# Designing a helical minibinder for thiopurine S-methyltransferase

How can a small protein cover a surface where aromatic and aliphatic side chains lie among charges and polar loops? Burying the greasy groups is favorable, but any polar group buried with them needs a partner to replace the water it loses. This is the problem posed by a site on thiopurine S-methyltransferase from Oceanospirillum.

Target sequence: MDKAFWHQRWQEERIGFHRDEVHPALPAYWSYPPHGDSGVVFVPLCGKSNDMVWLAQQGWQVIGVELSAKAIEAFFEAQHLTPVRTEVADHLSCYEAGAYRIYCGDIFHLHRKQLAQVCAVYDRAALVALPEAMRQRYAFHLAQMLSPGVRMLLVSLEHDNPSGPPFSVELEELTWLFGANFEVKILAHLPEDERQVVDVVYQLVRKGKQNLKEVMRKIKSE

Starting binder: MSEREKVEAVISALEKIIKEVDKIGEKAKQKKFSKKELRYNINLAEAQATNAALKGKKAFKKVGNKEKKKIVVKLLEEIIEKLDKIIEEAKQ

Predicted starting complex, target first:
């Protein structure tokens, strides 16, 4: 799928992932390295999320990525910040102000160079916004960009609606998507009765890459 | 999902991955990939196959099915052989 498809998706669906308040999972379960040691957190598909504001208030430097320049501009406007915009590559620009560096463009155009200093990831409304094929690409791309030991707080959704977005992504699929490169652990189930969904909070830890030939050999011998 | 159903899902996933690897090979022969794009697609297919293999390994510990295990191994061998061939031809 290409950039035009993603842009059209945002416009047609009126993606309602924005929350007026910090998602309760974030303050409850964010327990990663000390904030005063110049920590850098990556927030994929960040939109104009107030979760980024909370992370910055805790002392984190925040790197985000978002397709919509309008969402990025709205985020900085709400913070009363005037970002400096620079071109990084074809179809990828960077907006910087305060504790925030937000790349405008396709997440698949970000590479390890842009994320070299990242020690933590926060995923809310990113994975669940993606169709199934894109979730597979997304999980693989994260593994390519992140070093072993990087921790990720992921907020997924479980619901009965067979269509999305937001999609229902359960533990079995998460293990399917991430299990080769991440350790996956459930931290909590947080029902949202008004929306008839359950937020499911996960910790993922980037681990060493599993080798296909080695796994196959183990299947043969066991 | 039952462990038997999990094994069938693994087989189905591996069959889909073989089709994707064939597409990668055809595009590579037509020189429609940059070196970076080809490497990315090869690595993606390998990661997907690894995920399926890990799921299968877990399922086989709980349900002994010698025939289904052979099918999974054969599909994995096919994927590995196809990917190795694409890599070797790309060295030219």
């Amino acid at each position: 799928m290409d950039k035009a498809f993603w842009h059209q998706r945002w416009q047609e669906e009126r993606i309602g992932f924005h929350r007026d308040e910090v998602h309760p999972a974030l303050p409850a379960y964010w327990s990663y390295p000390p904030h005063g040691d110049s920590g850098v957190v990556f927030v994929p598909l960040c939109g104009k999320s107030n979760d980024m504001v909370w992370l910055a208030q805790q002392g984190w430097q925040v790197i985000g990525v978002e397709l919509s320049a309008k969402a990025i501009e709205a985020f900085f406007e709400a913070q009363h910040l005037t970002p400096v915009r620079t071109e990084v590559a074809d179809h990828l620009s960077c907006y910087e102000a305060g504790a925030y560096r937000i790349y405008c463009g396709d997440i698949f155009h970000l590479h390890r160079k842009q994320l070299a200093q990242v020690c933590a990831v926060y995923d809310r409304a990113a994975l669940v916004a993606l169709p199934e094929a894109m979730r597979q690409r997304y999980a693989f791309h994260l593994a390519q960009m992140l070093s072993p030991g990087v921790r990720m707080l992921l907020v997924s959704l479980e619901h009965d609606n067979p269509s999305g977005p937001p999609f229902s992504v359960e533990l079995e699929e998460l293990t399917w998507l991430f299990g080769a490169n991440f350790e996956v652990k459930i931290l909590a189930h947080l029902p949202e009765d008004e929306r008839q969904v359950v937020d499911v909070v996960y910790q993922l830890v980037r681990k060493g890459k599993q080798n296909l030939k080695e796994v196959m050999r183990k299947i043969k011998s066991e | 999902m039952s462990e038997r159903e999990k094994v069938e899902a693994v087989i189905s996933a591996l069959e889909k991955i073989i089709k994707e690897v064939d597409k990668i090979g055809e595009k590579a022969k037509q020189k429609k990939f940059s070196k970076k794009e080809l490497r990315y697609n090869i690595n993606l297919a390998e990661a997907q196959a690894t995920n399926a293999a890990l799921k299968g390994k877990k399922a086989f510990k709980k349900v002994g099915n010698k025939e289904k295990k052979k099918i999974v191994v054969k599909l994995l061998e096919e994927i590995i052989e196809k990917l190795d061939k694409i890599i070797e031809e790309a060295k030219q």

All structures and binding outcomes here come from computation, and none is measured. Each candidate is compared with the template, the best design so far. The binder has 92 residues, so every residue numbered above 100 belongs to the target.

## Helix 2 and the aromatic surface

What does Leu44Phe do in the binder's helix 2?

Prediction: It binds far better and becomes the template. Leu44 touches the target's Phe140, whereas Phe44 also reaches Gln136 and Arg137. The broad ring probably covers this patch more completely. Elsewhere, binder Lys55 gains a hydrogen bond to Thr175, and Lys57 loses its salt bridge to Glu222.

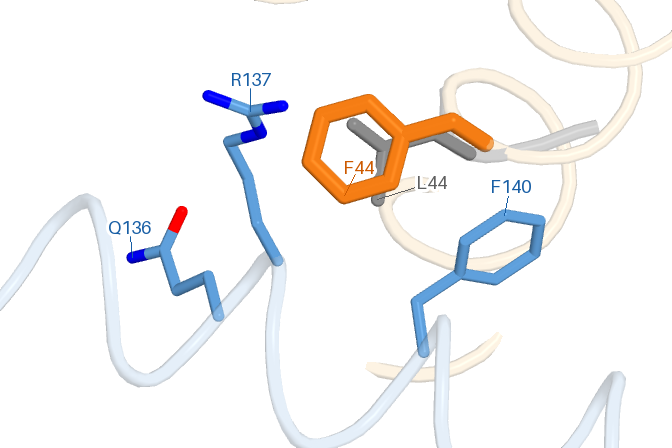
Leu44Phe beside Gln136, Arg137 and Phe140, with the old side chain gray, the new one orange and the target's residues blue. Here and below, any dashes link polar atoms that lie close in one sampled model; the text counts only contacts that most of the models share.

How does Ala47Asn fare, one turn along?

Prediction: The change is advantageous and is carried forward. Asn47 keeps alanine's contact with Phe140 and adds a hydrogen bond to the target's Asn181. A small amide seems to suit this border between ring and polar loop, even though binder Gln48 loses its hydrogen bond to Gln136.

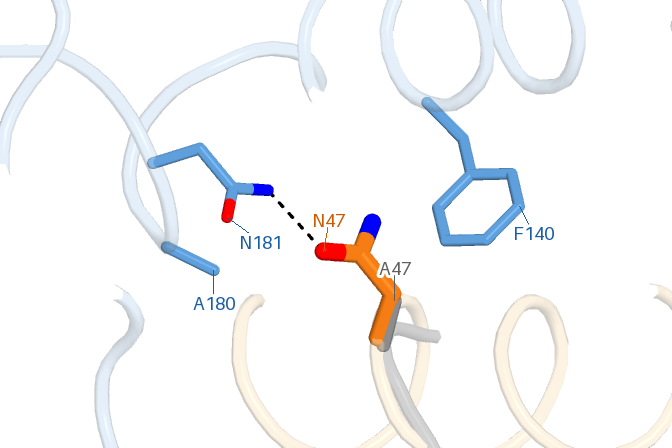
Ala47Asn with the target's Phe140, Ala180 and Asn181.

## Helix 3 and the middle of helix 2

What follows from Glu77Gln in helix 3?

Prediction: It is tolerated, and the template stays. Glutamine still rests against the target's Met216 but gives up the salt bridge to Lys220. That pair may be worth little, or a new bridge from binder Glu46 to Lys209 may compensate.

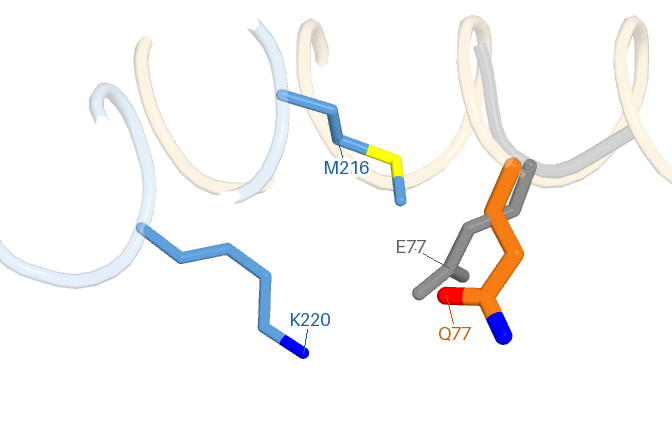
Glu77Gln with the target's Met216 and Lys220.

How does Ser34Thr + Asn43Glu + Asn51Arg compare?

Prediction: This candidate binds worse and is dropped. The template's Asn51 hydrogen-bonds to the target backbone at Trp176, Gly179 and Ala180. Arginine keeps only the Trp176 link among these and reaches to Gln136. Glu43 adds a hydrogen bond to Gln144, while loop position 34 makes no lasting contact either way. The lost backbone bonds are a plausible cause, but this candidate cannot separate the changes.

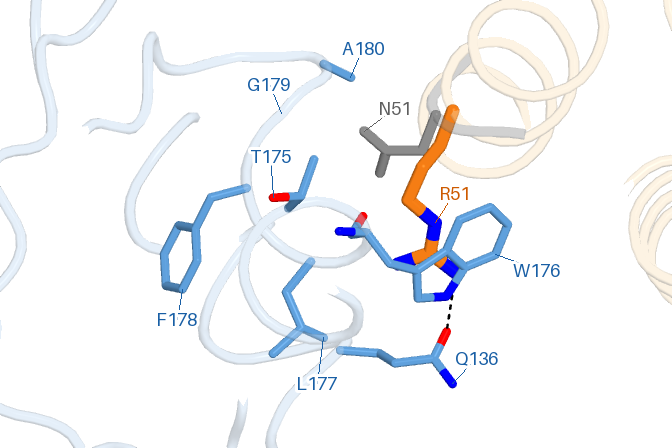
Asn51Arg with the target's Gln136 and the stretch from Thr175 to Ala180.

What about Asn51Gln + Ala53Ser + Leu54Tyr, all in helix 2?

Prediction: Binding is worse, so the template stands. Gln51 still bonds to the target backbone, but trades Gly179 for Thr175 and no longer lies against Trp176. Ser53 only grazes Val215, which alanine contacts. Tyr54 sits against Gly179 and Ala180, giving up leucine's contacts with Gln210 and Val215. Poorer cover of Val215 may matter as much as the longer amide.

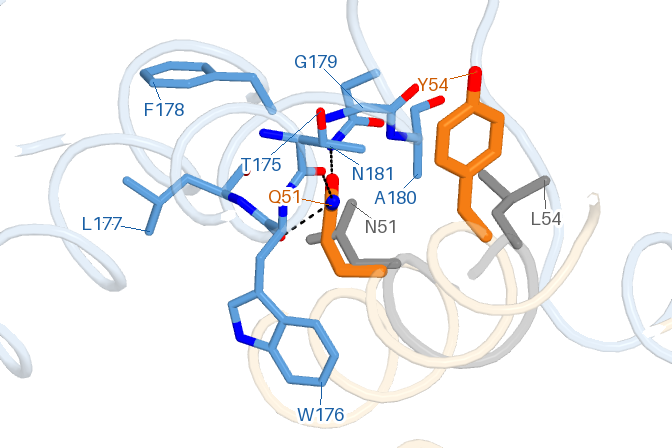
Asn51Gln and Leu54Tyr along the target's Thr175 to Asn181.

What happens with Ala13Asp + Asn43Leu + Ile80Ala, spread across the three helices?

Prediction: The combination is severely damaging and is discarded. Ile80 nestles against the target's Leu212, Lys213 and Met216, which alanine scarcely reaches. Asp13 puts a charge against Trp176 in place of a methyl group, and Leu43 retains the Phe140 contact. A nonpolar gap and a poorly solvated charge could both contribute.

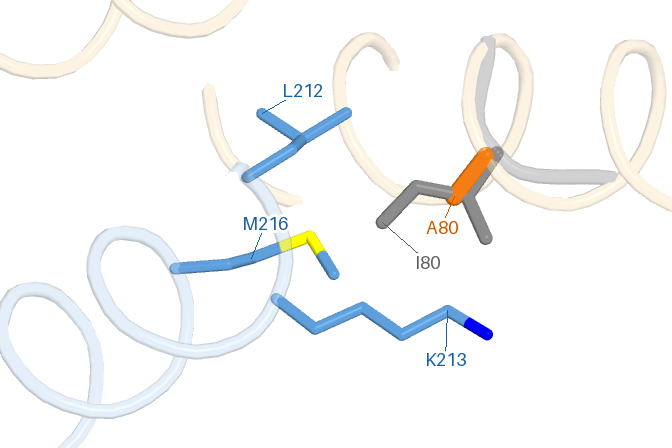
Ile80Ala with the target's Leu212, Lys213 and Met216.

What does Asn51Arg do on its own?

Prediction: It binds worse and is not kept. Arg51 again exchanges the backbone bonds at Gly179 and Ala180 for a bond to Gln136, and binder Val10 and Ala13 lose contact with Trp176. This change could therefore account for the earlier result with Ser34Thr + Asn43Glu + Asn51Arg. The long side chain apparently fits this loop less well than a short amide.

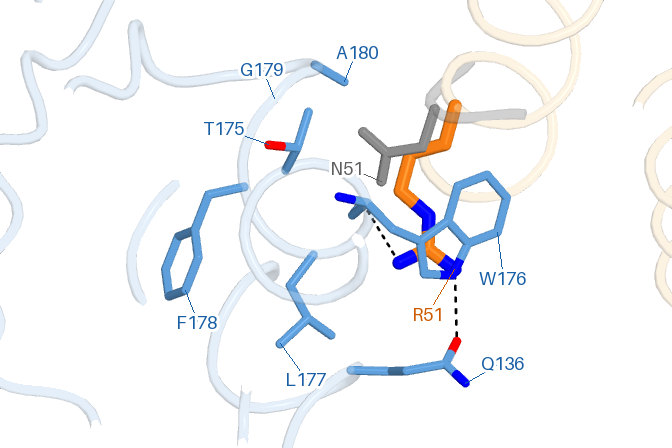
Asn51Arg alone, with the target's Gln136 and Thr175 to Ala180.

How does Asn47Val + Thr50Ser + Leu76Met turn out?

Prediction: It binds far worse and is set aside. Val47 still touches Phe140 but cannot hydrogen-bond to Asn181. Ser50, lacking threonine's methyl group, only brushes Ala180 and Gln210. Met76 extends leucine's contact with Met216 to Leu212, Val215 and Ile219. Its wider reach does not appear to offset the losses on helix 2, though no change is tested separately.

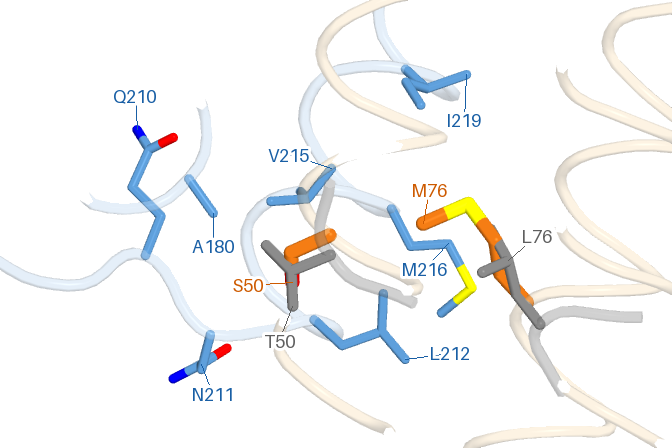
Leu76Met and Thr50Ser with target residues including Ala180, Gln210, Leu212, Val215, Met216 and Ile219.

## Helix 2 and the flanking target helices

What is the effect of Asn41Glu + Lys57Arg + Phe60Leu?

Prediction: The candidate binds better and becomes the template. Glu41 forms a salt bridge with the target's Arg137, which asparagine hardly touches. Arg57 keeps lysine's contacts with Lys218 and Ile219 and pairs with Glu222, despite the like charge of Lys218 nearby. Binder Lys61 also pairs with Glu222, while Leu60 largely gives up phenylalanine's contact with Ile219. Better charge matching may explain the gain, but the credit belongs to the set.

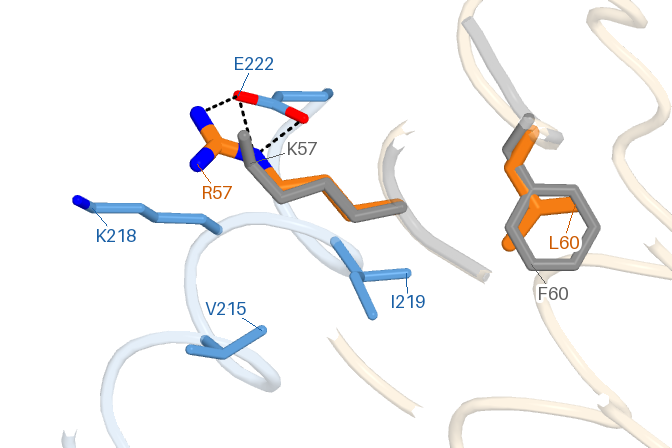
Lys57Arg and Phe60Leu with the target's Val215, Lys218, Ile219 and Glu222.

What does Glu41Asp do to this template?

Prediction: Binding is about the same, and Glu41 stays. The shorter aspartate keeps the negative charge but loses the bridge to Arg137. That bridge alone is therefore unlikely to explain the preceding gain.

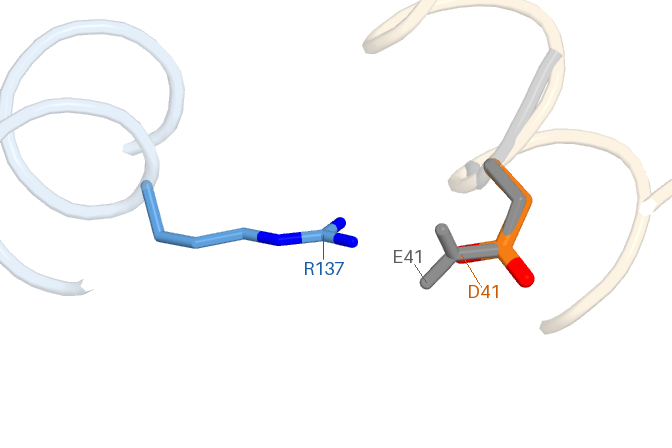
Glu41Asp with the target's Arg137.

How does Tyr40Phe + Ala53Arg + Val73Ala perform?

Prediction: It is strongly damaging and is not adopted. Phe40 stays against Phe140 but lacks the hydroxyl that bonds to the target's His141. Ala73 retreats from Met216, Ile219 and Lys220, all touched by valine. Arg53 keeps the Val215 contact and reaches Ile219 and Glu222, yet binder Leu54 loses Val215. Crowding, a gap and the missing hydrogen bond are all possible causes.

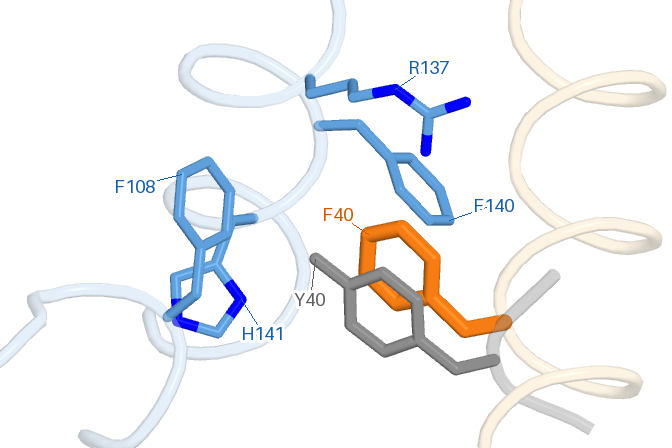
Tyr40Phe with the target's Phe108, Arg137, Phe140 and His141.

## Helix 1 and the polar rim

What comes of Arg4Glu + Glu8Asp + Asn43Gln?

Prediction: The set is tolerated, leaving the template in place. Helix 1 positions 4 and 8 have no persistent target contact before or after. Gln43 keeps the Phe140 contact and adds a hydrogen bond to Gln144, which may merely replace bonds to water.

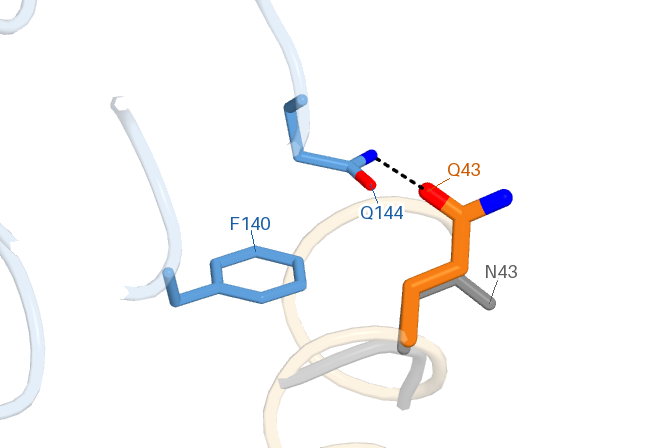
Asn43Gln with the target's Phe140 and Gln144.

What about Ala9Arg in helix 1?

Prediction: It makes no appreciable difference and is not retained. Alanine just grazes the target's Trp176, whereas arginine lies against it and pairs with Glu172. The added contacts bring no evident benefit, perhaps because ordering a flexible side chain has a cost.

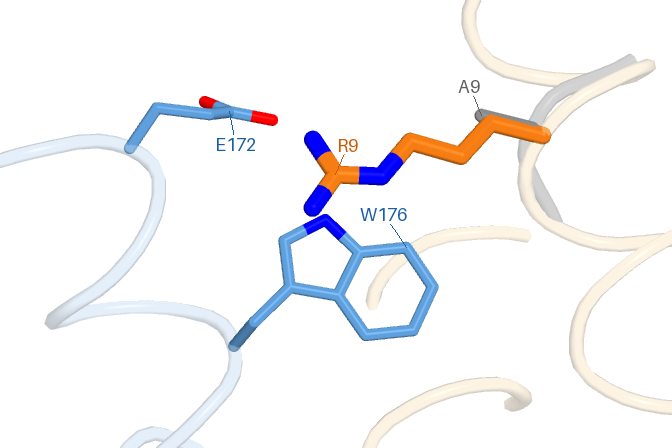
Ala9Arg with the target's Glu172 and Trp176.

How does Asp84Glu fare in helix 3?

Prediction: The change is neutral, so Asp84 remains. Both acids form a salt bridge with the target's Lys213, whose flexibility probably accommodates either length.

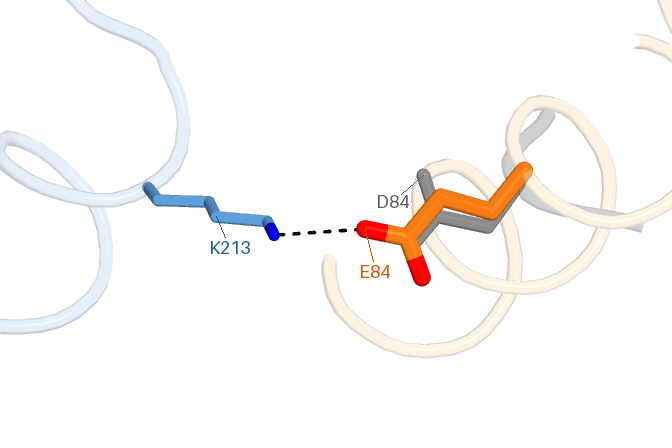
Asp84Glu with the target's Lys213.

What does Lys55Arg do in helix 2?

Prediction: It binds about as well, and Lys55 is kept. Arginine preserves the Glu172 salt bridge and the Trp176 contact but loses the hydrogen bond to Thr175, suggesting that this bond is dispensable.

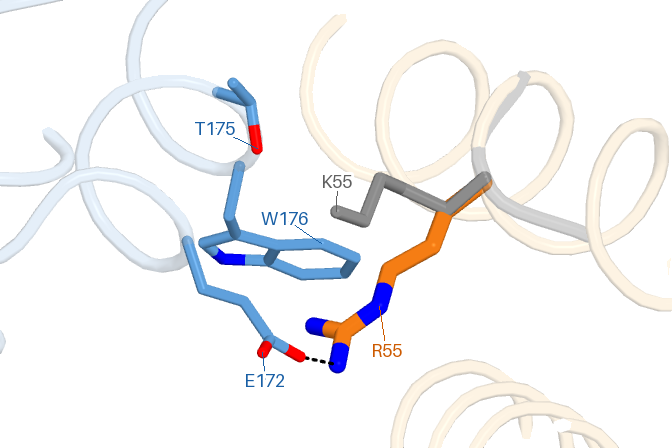
Lys55Arg with the target's Glu172, Thr175 and Trp176.

## The whole interface

The best design carries Asn41Glu + Leu44Phe + Ala47Asn + Lys57Arg + Phe60Leu. It is predicted to bind far better than the starting design, and its interface is modelled with confidence.

Final binder: MSEREKVEAVISALEKIIKEVDKIGEKAKQKKFSKKELRYEINFAENQATNAALKGRKALKKVGNKEKKKIVVKLLEEIIEKLDKIIEEAKQ

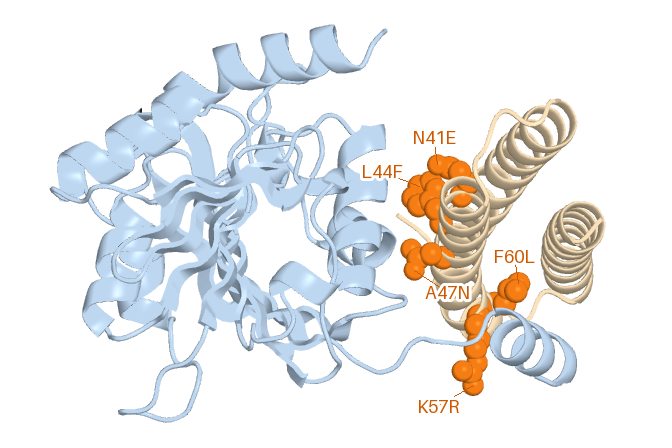
The final complex, with the target pale blue, the binder pale orange and side chains that differ from the start as orange spheres.

## What this target wants

The predictions favor a binder anchored by the middle of helix 2. Single changes support an aromatic ring at position 44 against the target's Phe140, an asparagine at 47 for Asn181, and asparagine over arginine at 51 for the backbone from Trp176 to Ala180.

Combined changes give less certain support for keeping Tyr40 by His141, Thr50 by Ala180, and a small nonpolar residue at 13 against Trp176. They likewise favor Ala53, Leu54, Val73 and Ile80 along the target helix bearing Leu212, Val215, Met216 and Ile219.

At the rim, an acid at 41 near Arg137 and Arg57 near Glu222 are favored as a group with Leu60. Positions 9, 55, 77 and 84 tolerate the alternatives tried.

The predictions argue against arginine at 51 and, more tentatively, against shrinking the nonpolar side chains of helix 3 or placing an acid against Trp176. An extra salt bridge or hydrogen bond at the rim is not enough reason to expect better binding.